Client: The target is the multifunctional mycocerosic acid synthase membrane-associated MAS from Mycobacterium.

Target sequence: MILRRTIDADRSFIEYGLDSLGMLEMRTHVETETGIRLTPKVIATNNTARALAQYLADTLAEEQAAAPAAS

Starting minibinder: MSSKSAKKLSPKEILKIALDFLDSSIKKIDKDPSKETAKEIDKEFEKLLKKVDNEDNKKILKAIGAILAFIIFAAIANS

In silico complex, binder last:
Amino acid sequence: MILRRTIDADRSFIEYGLDSLGMLEMRTHVETETGIRLTPKVIATNNTARALAQYLADTLAEEQAAAPAAS
Amino acid sequence: MSSKSAKKLSPKEILKIALDFLDSSIKKIDKDPSKETAKEIDKEFEKLLKKVDNEDNKKILKAIGAILAFIIFAAIANS
Repeated sequence: MILRRTIDADRSFIEYGLDSLGMLEMRTHVETETGIRLTPKVIATNNTARALAQYLADTLAEEQAAAPAAS
Repeated sequence: MSSKSAKKLSPKEILKIALDFLDSSIKKIDKDPSKETAKEIDKEFEKLLKKVDNEDNKKILKAIGAILAFIIFAAIANS
């Protein structure tokens, strides 16, 4: 009875009820927002909201650090 | 004073804030999968976006917001 899933961001997208079409639409939307390509491998490796968010933030941070000439 | 300093967050700090928001929002929608709860979450997200003045940090928040939107949609559809 006690809440063993206190951090729902660690549930897989399928556990949230996203089907194949929903997963495709989410991937497309996130790619548009970030400019980061989300291959099936990336999605399979980062199949929770936390993991995918971490991947995107790490990728965006690396892109900004790799272009320090902007100042 | 503090609002100005808090807006110059590193990507790591912005990620922590975004993940905390994601987790809190999922808990809310999981307990009450309603359009009213989704609207409340959307208002909170917009306030969070306005606190961030760096476009790169906004991209991080927007990416997480997109993920959250689909999770909220799924939660409501499955209720």

Consultant: Every structure and every verdict on binding here is a computed prediction, not a measurement.

Client: The first step is A74L, in binder helix 3, where the alanine rests against target Y16 and L18. What happens?

Consultant: It is predicted to be neutral, so the starting design remains the parent. Leucine meets the same residues, while binder L19 loses target R50 and binder F70 loses target H29. The extra bulk finds no new partner.

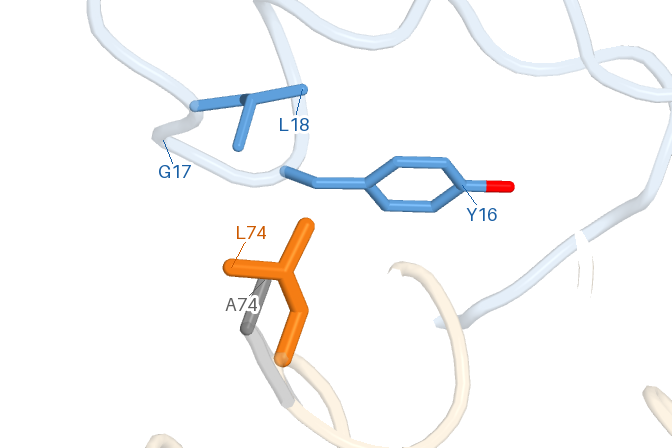
A74L beside target Y16, G17 and L18, with the old side chain gray, the new one orange and target residues blue. In every panel, a dashed line is a polar contact in that particular model; only those that persist from model to model count as bonds in the text.

Client: What about P11V in helix 1? The proline touches target A61.

Consultant: Predicted affinity holds steady, and the parent stays. Valine keeps that contact, suggesting that either compact nonpolar side chain will do.

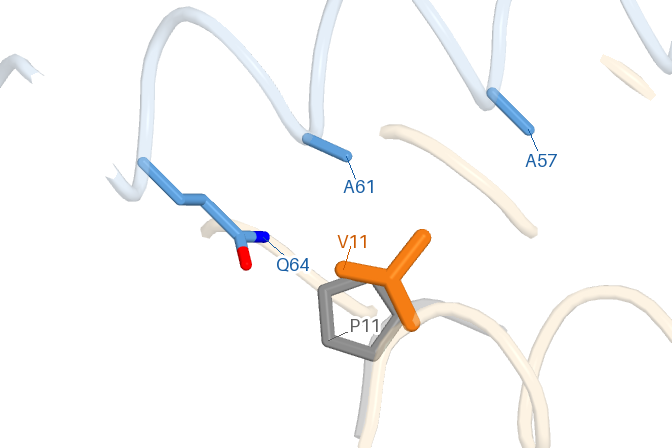
P11V with target A57, A61 and Q64.

Client: Next come I60P and K62R in helix 3. I60 lies against target A57 and L60, and K62 grazes target E33.

Consultant: The pair is predicted to be harmless, but is not kept. Both new residues retain the old contacts. Binder A66 gains target V30 and binder I67 gains target L56, while binder L19 loses R50. Proline usually strains a helix, and the contacts don't explain why it is tolerated here.

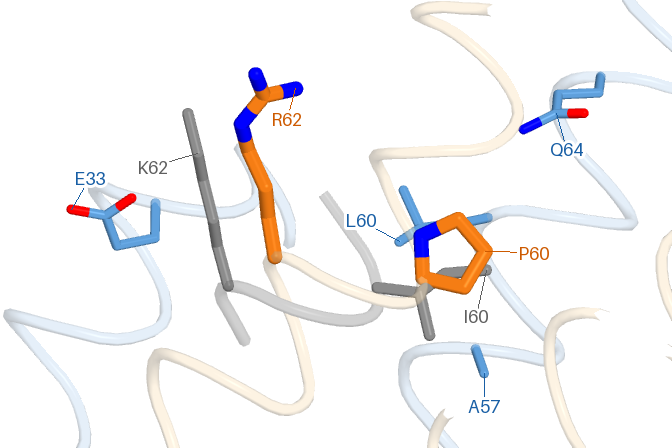
I60P and K62R with target E33, A57, L60 and Q64.

Client: And D23Y with I67A? D23, in helix 1, brushes target D8 and A9. I67, in helix 3, nestles among target F13, A49, L52 and A53.

Consultant: Predicted affinity falls, and the pair is dropped. The binder has no reliable placement. Alanine may leave a hydrophobic pocket underfilled, though the tyrosine could also be responsible.

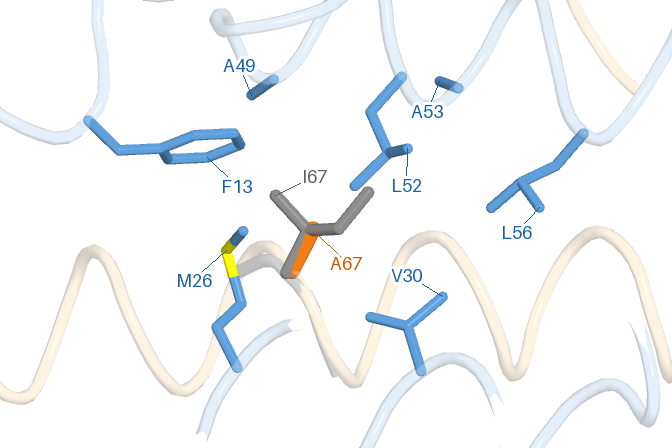
I67A with target F13, A49, L52, A53 and their neighbors.

Client: How does I71V fare? That helix 3 isoleucine contacts target Y16.

Consultant: It is predicted to strengthen binding, and this design becomes the parent. Valine touches target F13 as well as Y16, although binder F70 loses target L18. Removing a carbon may let the helix settle better against these aromatic rings.

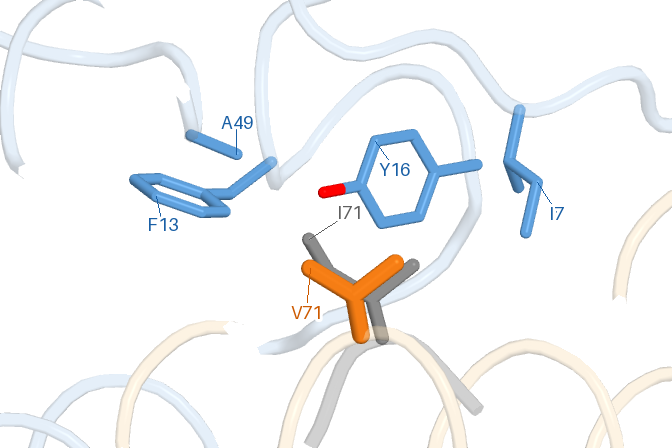
I71V with target I7, F13, Y16 and A49.

Client: Now I67F. In this parent, I67 is surrounded by target F13, A49, L52, A53 and L56.

Consultant: Predicted affinity decreases sharply, so isoleucine stays. No dependable binding arrangement emerges. Phenylalanine is hydrophobic too, so the likely trouble is shape: a broad, rigid ring in a space suited to a branched chain.

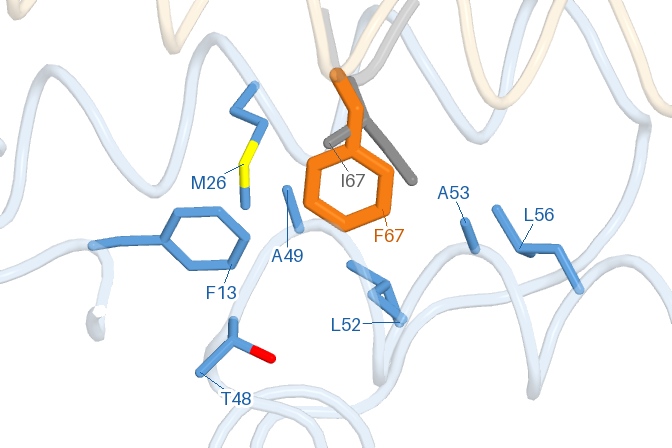
I67F with target F13, M26, A49, L52, A53 and L56.

Client: Suppose I67F comes with I64Y, whose isoleucine sits against target A53 one helical turn away?

Consultant: That is predicted to be strongly deleterious and is discarded. The binder's position is again uncertain. Since I67F alone already does such damage, this says little about tyrosine at 64.

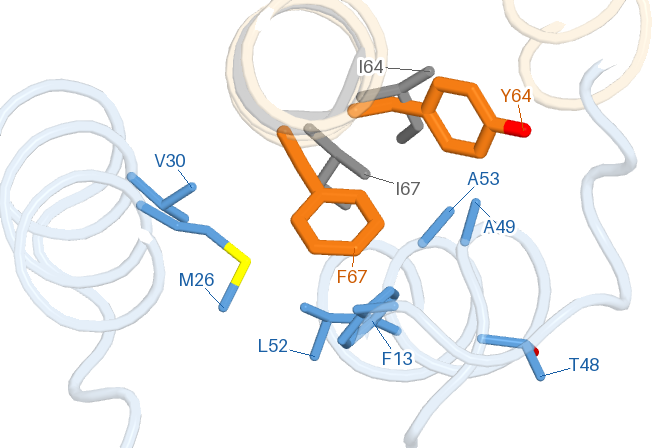
I64Y and I67F with target F13, M26, A49, L52 and A53.

Client: What does D30N do? This helix 1 aspartate touches target T6 and I7, hydrogen bonding to the I7 backbone.

Consultant: Predicted affinity is essentially unchanged, as is the parent. Asparagine keeps the bond and the I7 contact but loses T6, and binder V71 trades target F13 for I7. A short polar side chain seems sufficient, charged or not.

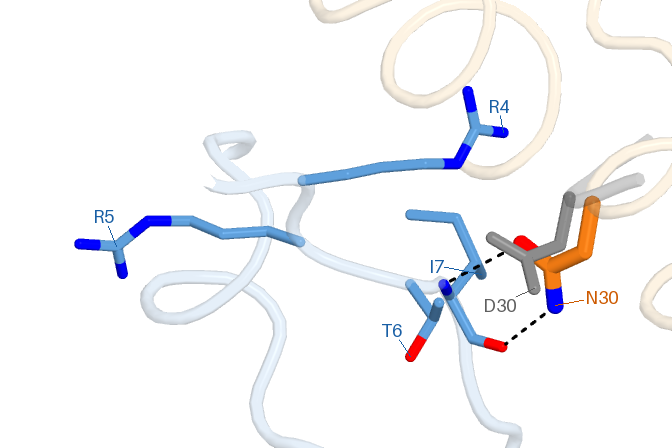
D30N with target R4, R5, T6 and I7.

Client: And I67Y, replacing the isoleucine amid target F13, A49, L52, A53 and L56?

Consultant: It is predicted to be very harmful and is not adopted. The complex cannot be modelled with confidence. Tyrosine probably crowds the pocket as phenylalanine does, while also bringing a hydroxyl into nonpolar surroundings.

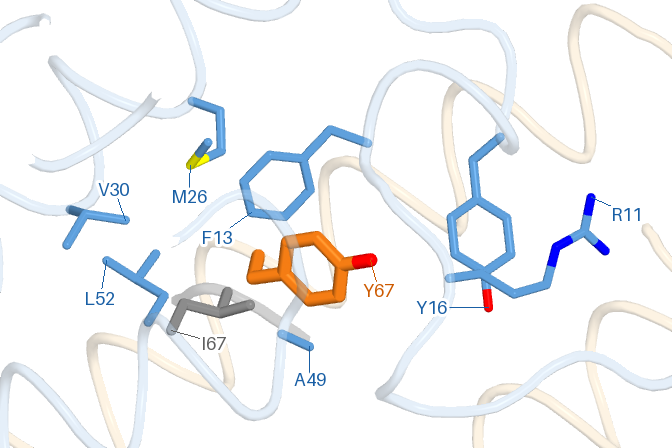
I67Y with target F13, Y16, M26, V30, A49 and L52.

Client: The next step joins D30N, at the target's T6 and I7, with F70W in helix 3. F70 lies against target E25, M26 and H29.

Consultant: Predicted affinity decreases, and the parent stands. N30 preserves the aspartate's contacts, and binder V71 again swaps F13 for I7. Tryptophan reaches target L18 and G22 but leaves H29. Because D30N alone is neutral, the larger ring is the likely cause, perhaps sitting less well along this target helix.

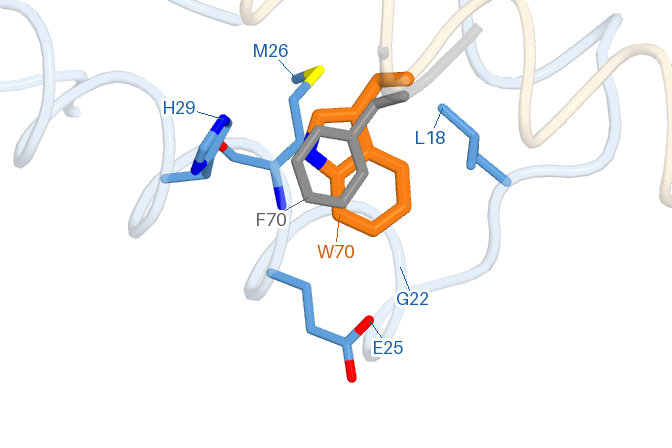
F70W with target L18, G22, E25, M26 and H29.

Client: What of K62L with F70M? K62 only skims target E33, while F70 covers E25, M26 and H29.

Consultant: Together they are predicted to weaken binding, so neither is kept. Leucine finds no lasting partner. Methionine keeps the ring's neighbors, but binder I67 loses target F13. A flexible chain may substitute poorly for a flat ring, or removing the positive charge near E33 may matter.

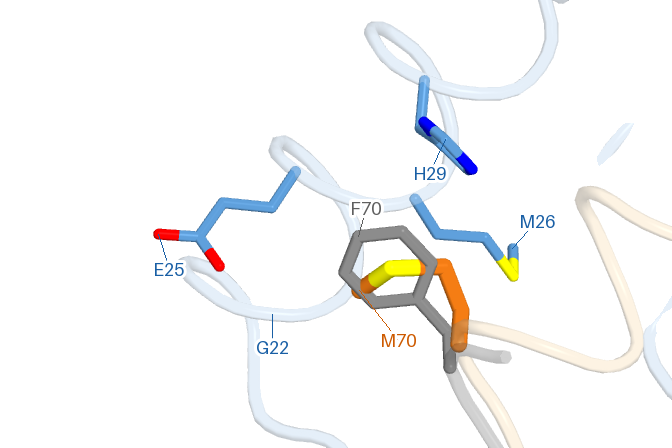
F70M with target G22, E25, M26 and H29.

Client: Then L19K and A63P? L19, in helix 1, touches target R50, and A63, in helix 3, touches target L56.

Consultant: Predicted affinity falls steeply, and both are dropped. There is no trustworthy docked structure. Proline could distort the helix just before I67, and lysine could be repelled by R50, but their effects cannot be separated.

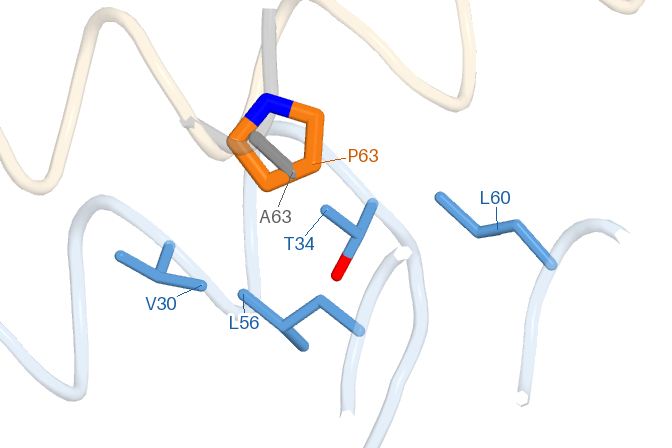
A63P with target V30, T34, L56 and L60.

Client: How about L15F with D30E, both in helix 1? L15 meets target Q54 and A57, and D30 holds the target's I7 backbone beside T6.

Consultant: The combination is predicted to be harmful and is set aside. Phenylalanine adds target A53, and binder F70 regains L18. Glutamate leaves T6 and I7 to hydrogen bond with target Y16. Losing the backbone bond may be the cost, though the bulkier residue at 15 could contribute.

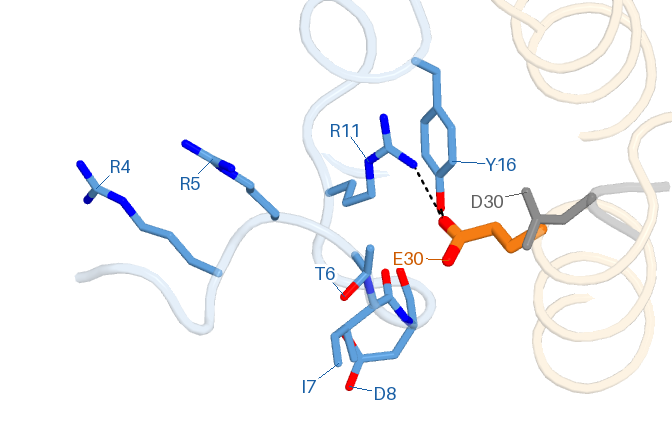
D30E with target R5, T6, I7, D8 and Y16.

Client: And L15K with I26L? L15 lies by target Q54 and A57, and I26, also in helix 1, rests on the target loop at I7, D8 and A9.

Consultant: Predicted affinity rises, making this the new parent. K15 keeps A57, leaves Q54 and forms a salt bridge with target D58, while L26 keeps the loop contacts. Binder L19 gains target Q54, and binder K59 gains target T34. The charge pair is a plausible explanation, but a better leucine fit could also help.

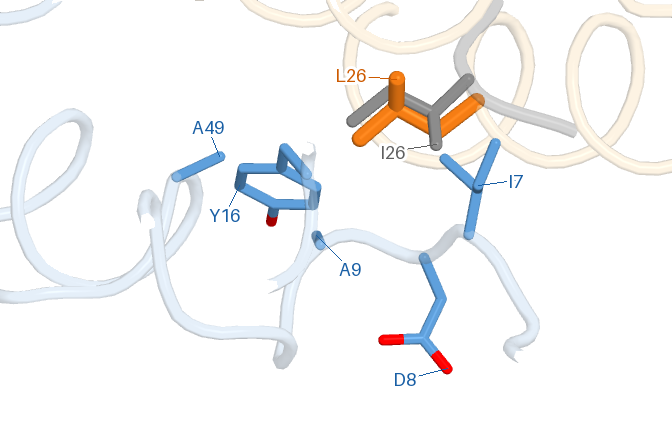
I26L with target I7, D8, A9, Y16 and A49.

Client: Next are A66I and F70Y in helix 3. A66 scarcely reaches target H29 and V30, and F70 contacts E25, M26 and H29.

Consultant: They are predicted to be beneficial, and both enter the parent. I66 sits against target H29, V30 and E33, apparently filling space that alanine leaves open. Y70 keeps the old ring's contacts and adds target L18. Either or both could account for the gain.

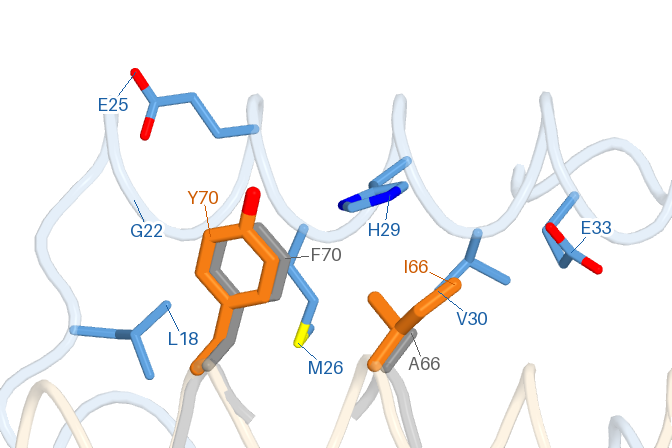
A66I and F70Y with target L18, E25, M26, H29, V30 and E33.

Client: What about I60L with V71I? I60 touches target A57 and L60, and V71 touches target F13 and Y16.

Consultant: The pair is predicted to be neutral, leaving the parent in place. Binder L60 adds target L56, but I71 loses F13. Binder A63 also loses L56, and binder I67 loses F13 and A49. Leucine might offset the loss of valine's earlier advantage, or that advantage may be smaller in this parent.

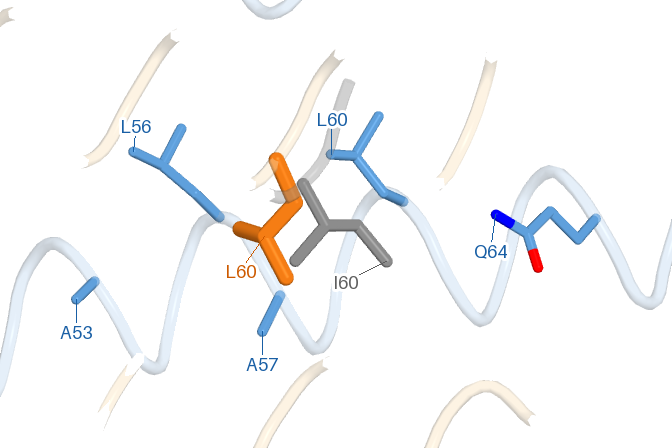
I60L with target A53, L56, A57, L60 and Q64.

Client: And Y70I? The tyrosine spans target L18, E25, M26 and H29.

Consultant: It is predicted to weaken binding greatly, so tyrosine stays. Isoleucine retains the other contacts but misses H29, and binder L22 loses target A9. Hydrophobicity alone seems insufficient here, where a flat ring that reaches H29 probably fits better.

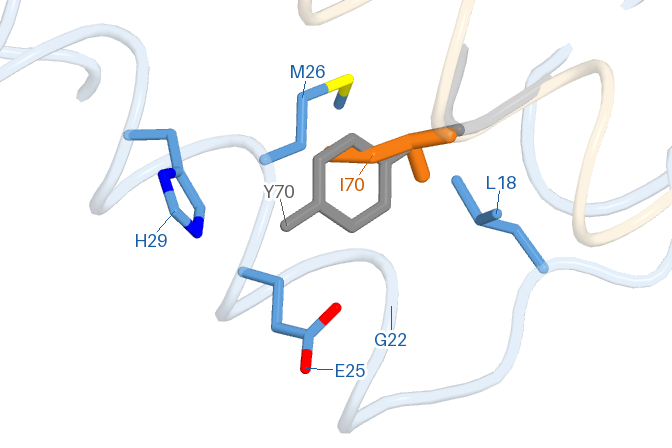
Y70I with target L18, G22, E25, M26 and H29.

Client: What happens with I60W and Y70H? I60 meets target A57 and L60, and Y70 meets L18, E25, M26 and H29.

Consultant: Predicted affinity falls, and the pair is not kept. Tryptophan touches only target L60, and binder A63 loses target L56. Histidine keeps E25 and M26 and hydrogen bonds to H29, but loses L18. The smaller, more polar ring may cover this patch poorly, or tryptophan may be too bulky at 60.

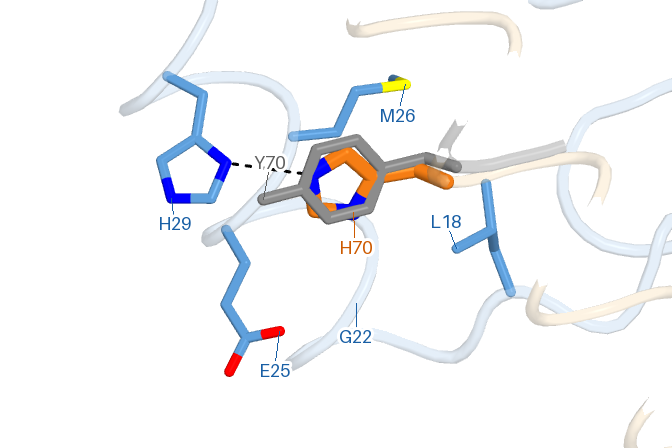
Y70H with target L18, G22, E25, M26 and H29.

Client: Which design comes out best overall?

Consultant: The one carrying L15K, I26L, A66I, F70Y and I71V. Its predicted binding is far stronger than the starting design's, and its interface is confidently modelled.

Final sequence: MSSKSAKKLSPKEIKKIALDFLDSSLKKIDKDPSKETAKEIDKEFEKLLKKVDNEDNKKILKAIGIILAYVIFAAIANS

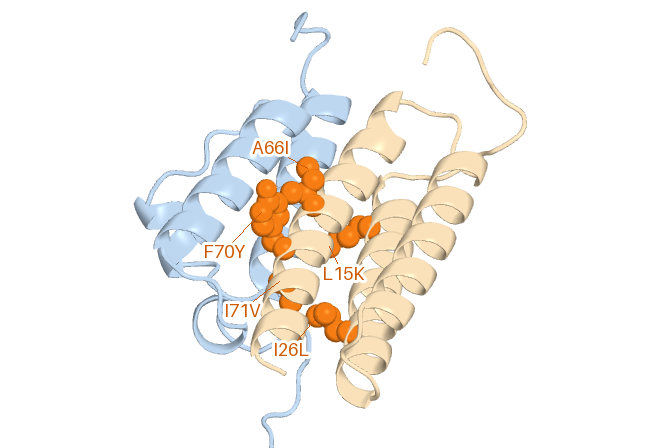
The final complex, with the target pale blue, the binder pale orange and side chains that differ from the start as orange spheres.

Client: So what does this target want from a binder?

Consultant: The predictions favor a closely fitted hydrophobic face on helix 3. They prefer isoleucine at 67, among target F13, M26, A49, L52, A53 and L56, and tyrosine or phenylalanine at 70, across E25, M26 and H29. Valine at 71 suits target F13 and Y16, and isoleucine at 66, introduced with Y70, covers H29, V30 and E33.

On helix 1, they favor K15 near target D58 together with L26 on the target's I7 to A9 loop, plus aspartate or asparagine at 30 to bond with the I7 backbone. The final model also pairs binder D23 with target R50 and binder N78 with the Y16 backbone, though no step isolates either. Positions 11 and 74 tolerate the nonpolar alternatives tried.

The predictions argue most clearly against aromatic rings at 67 and isoleucine at 70, and probably tryptophan at 70. Alanine at 67, methionine or histidine at 70, proline at 63, glutamate at 30 and tryptophan at 60 are also suspect, but each appears only alongside another substitution that may share the blame.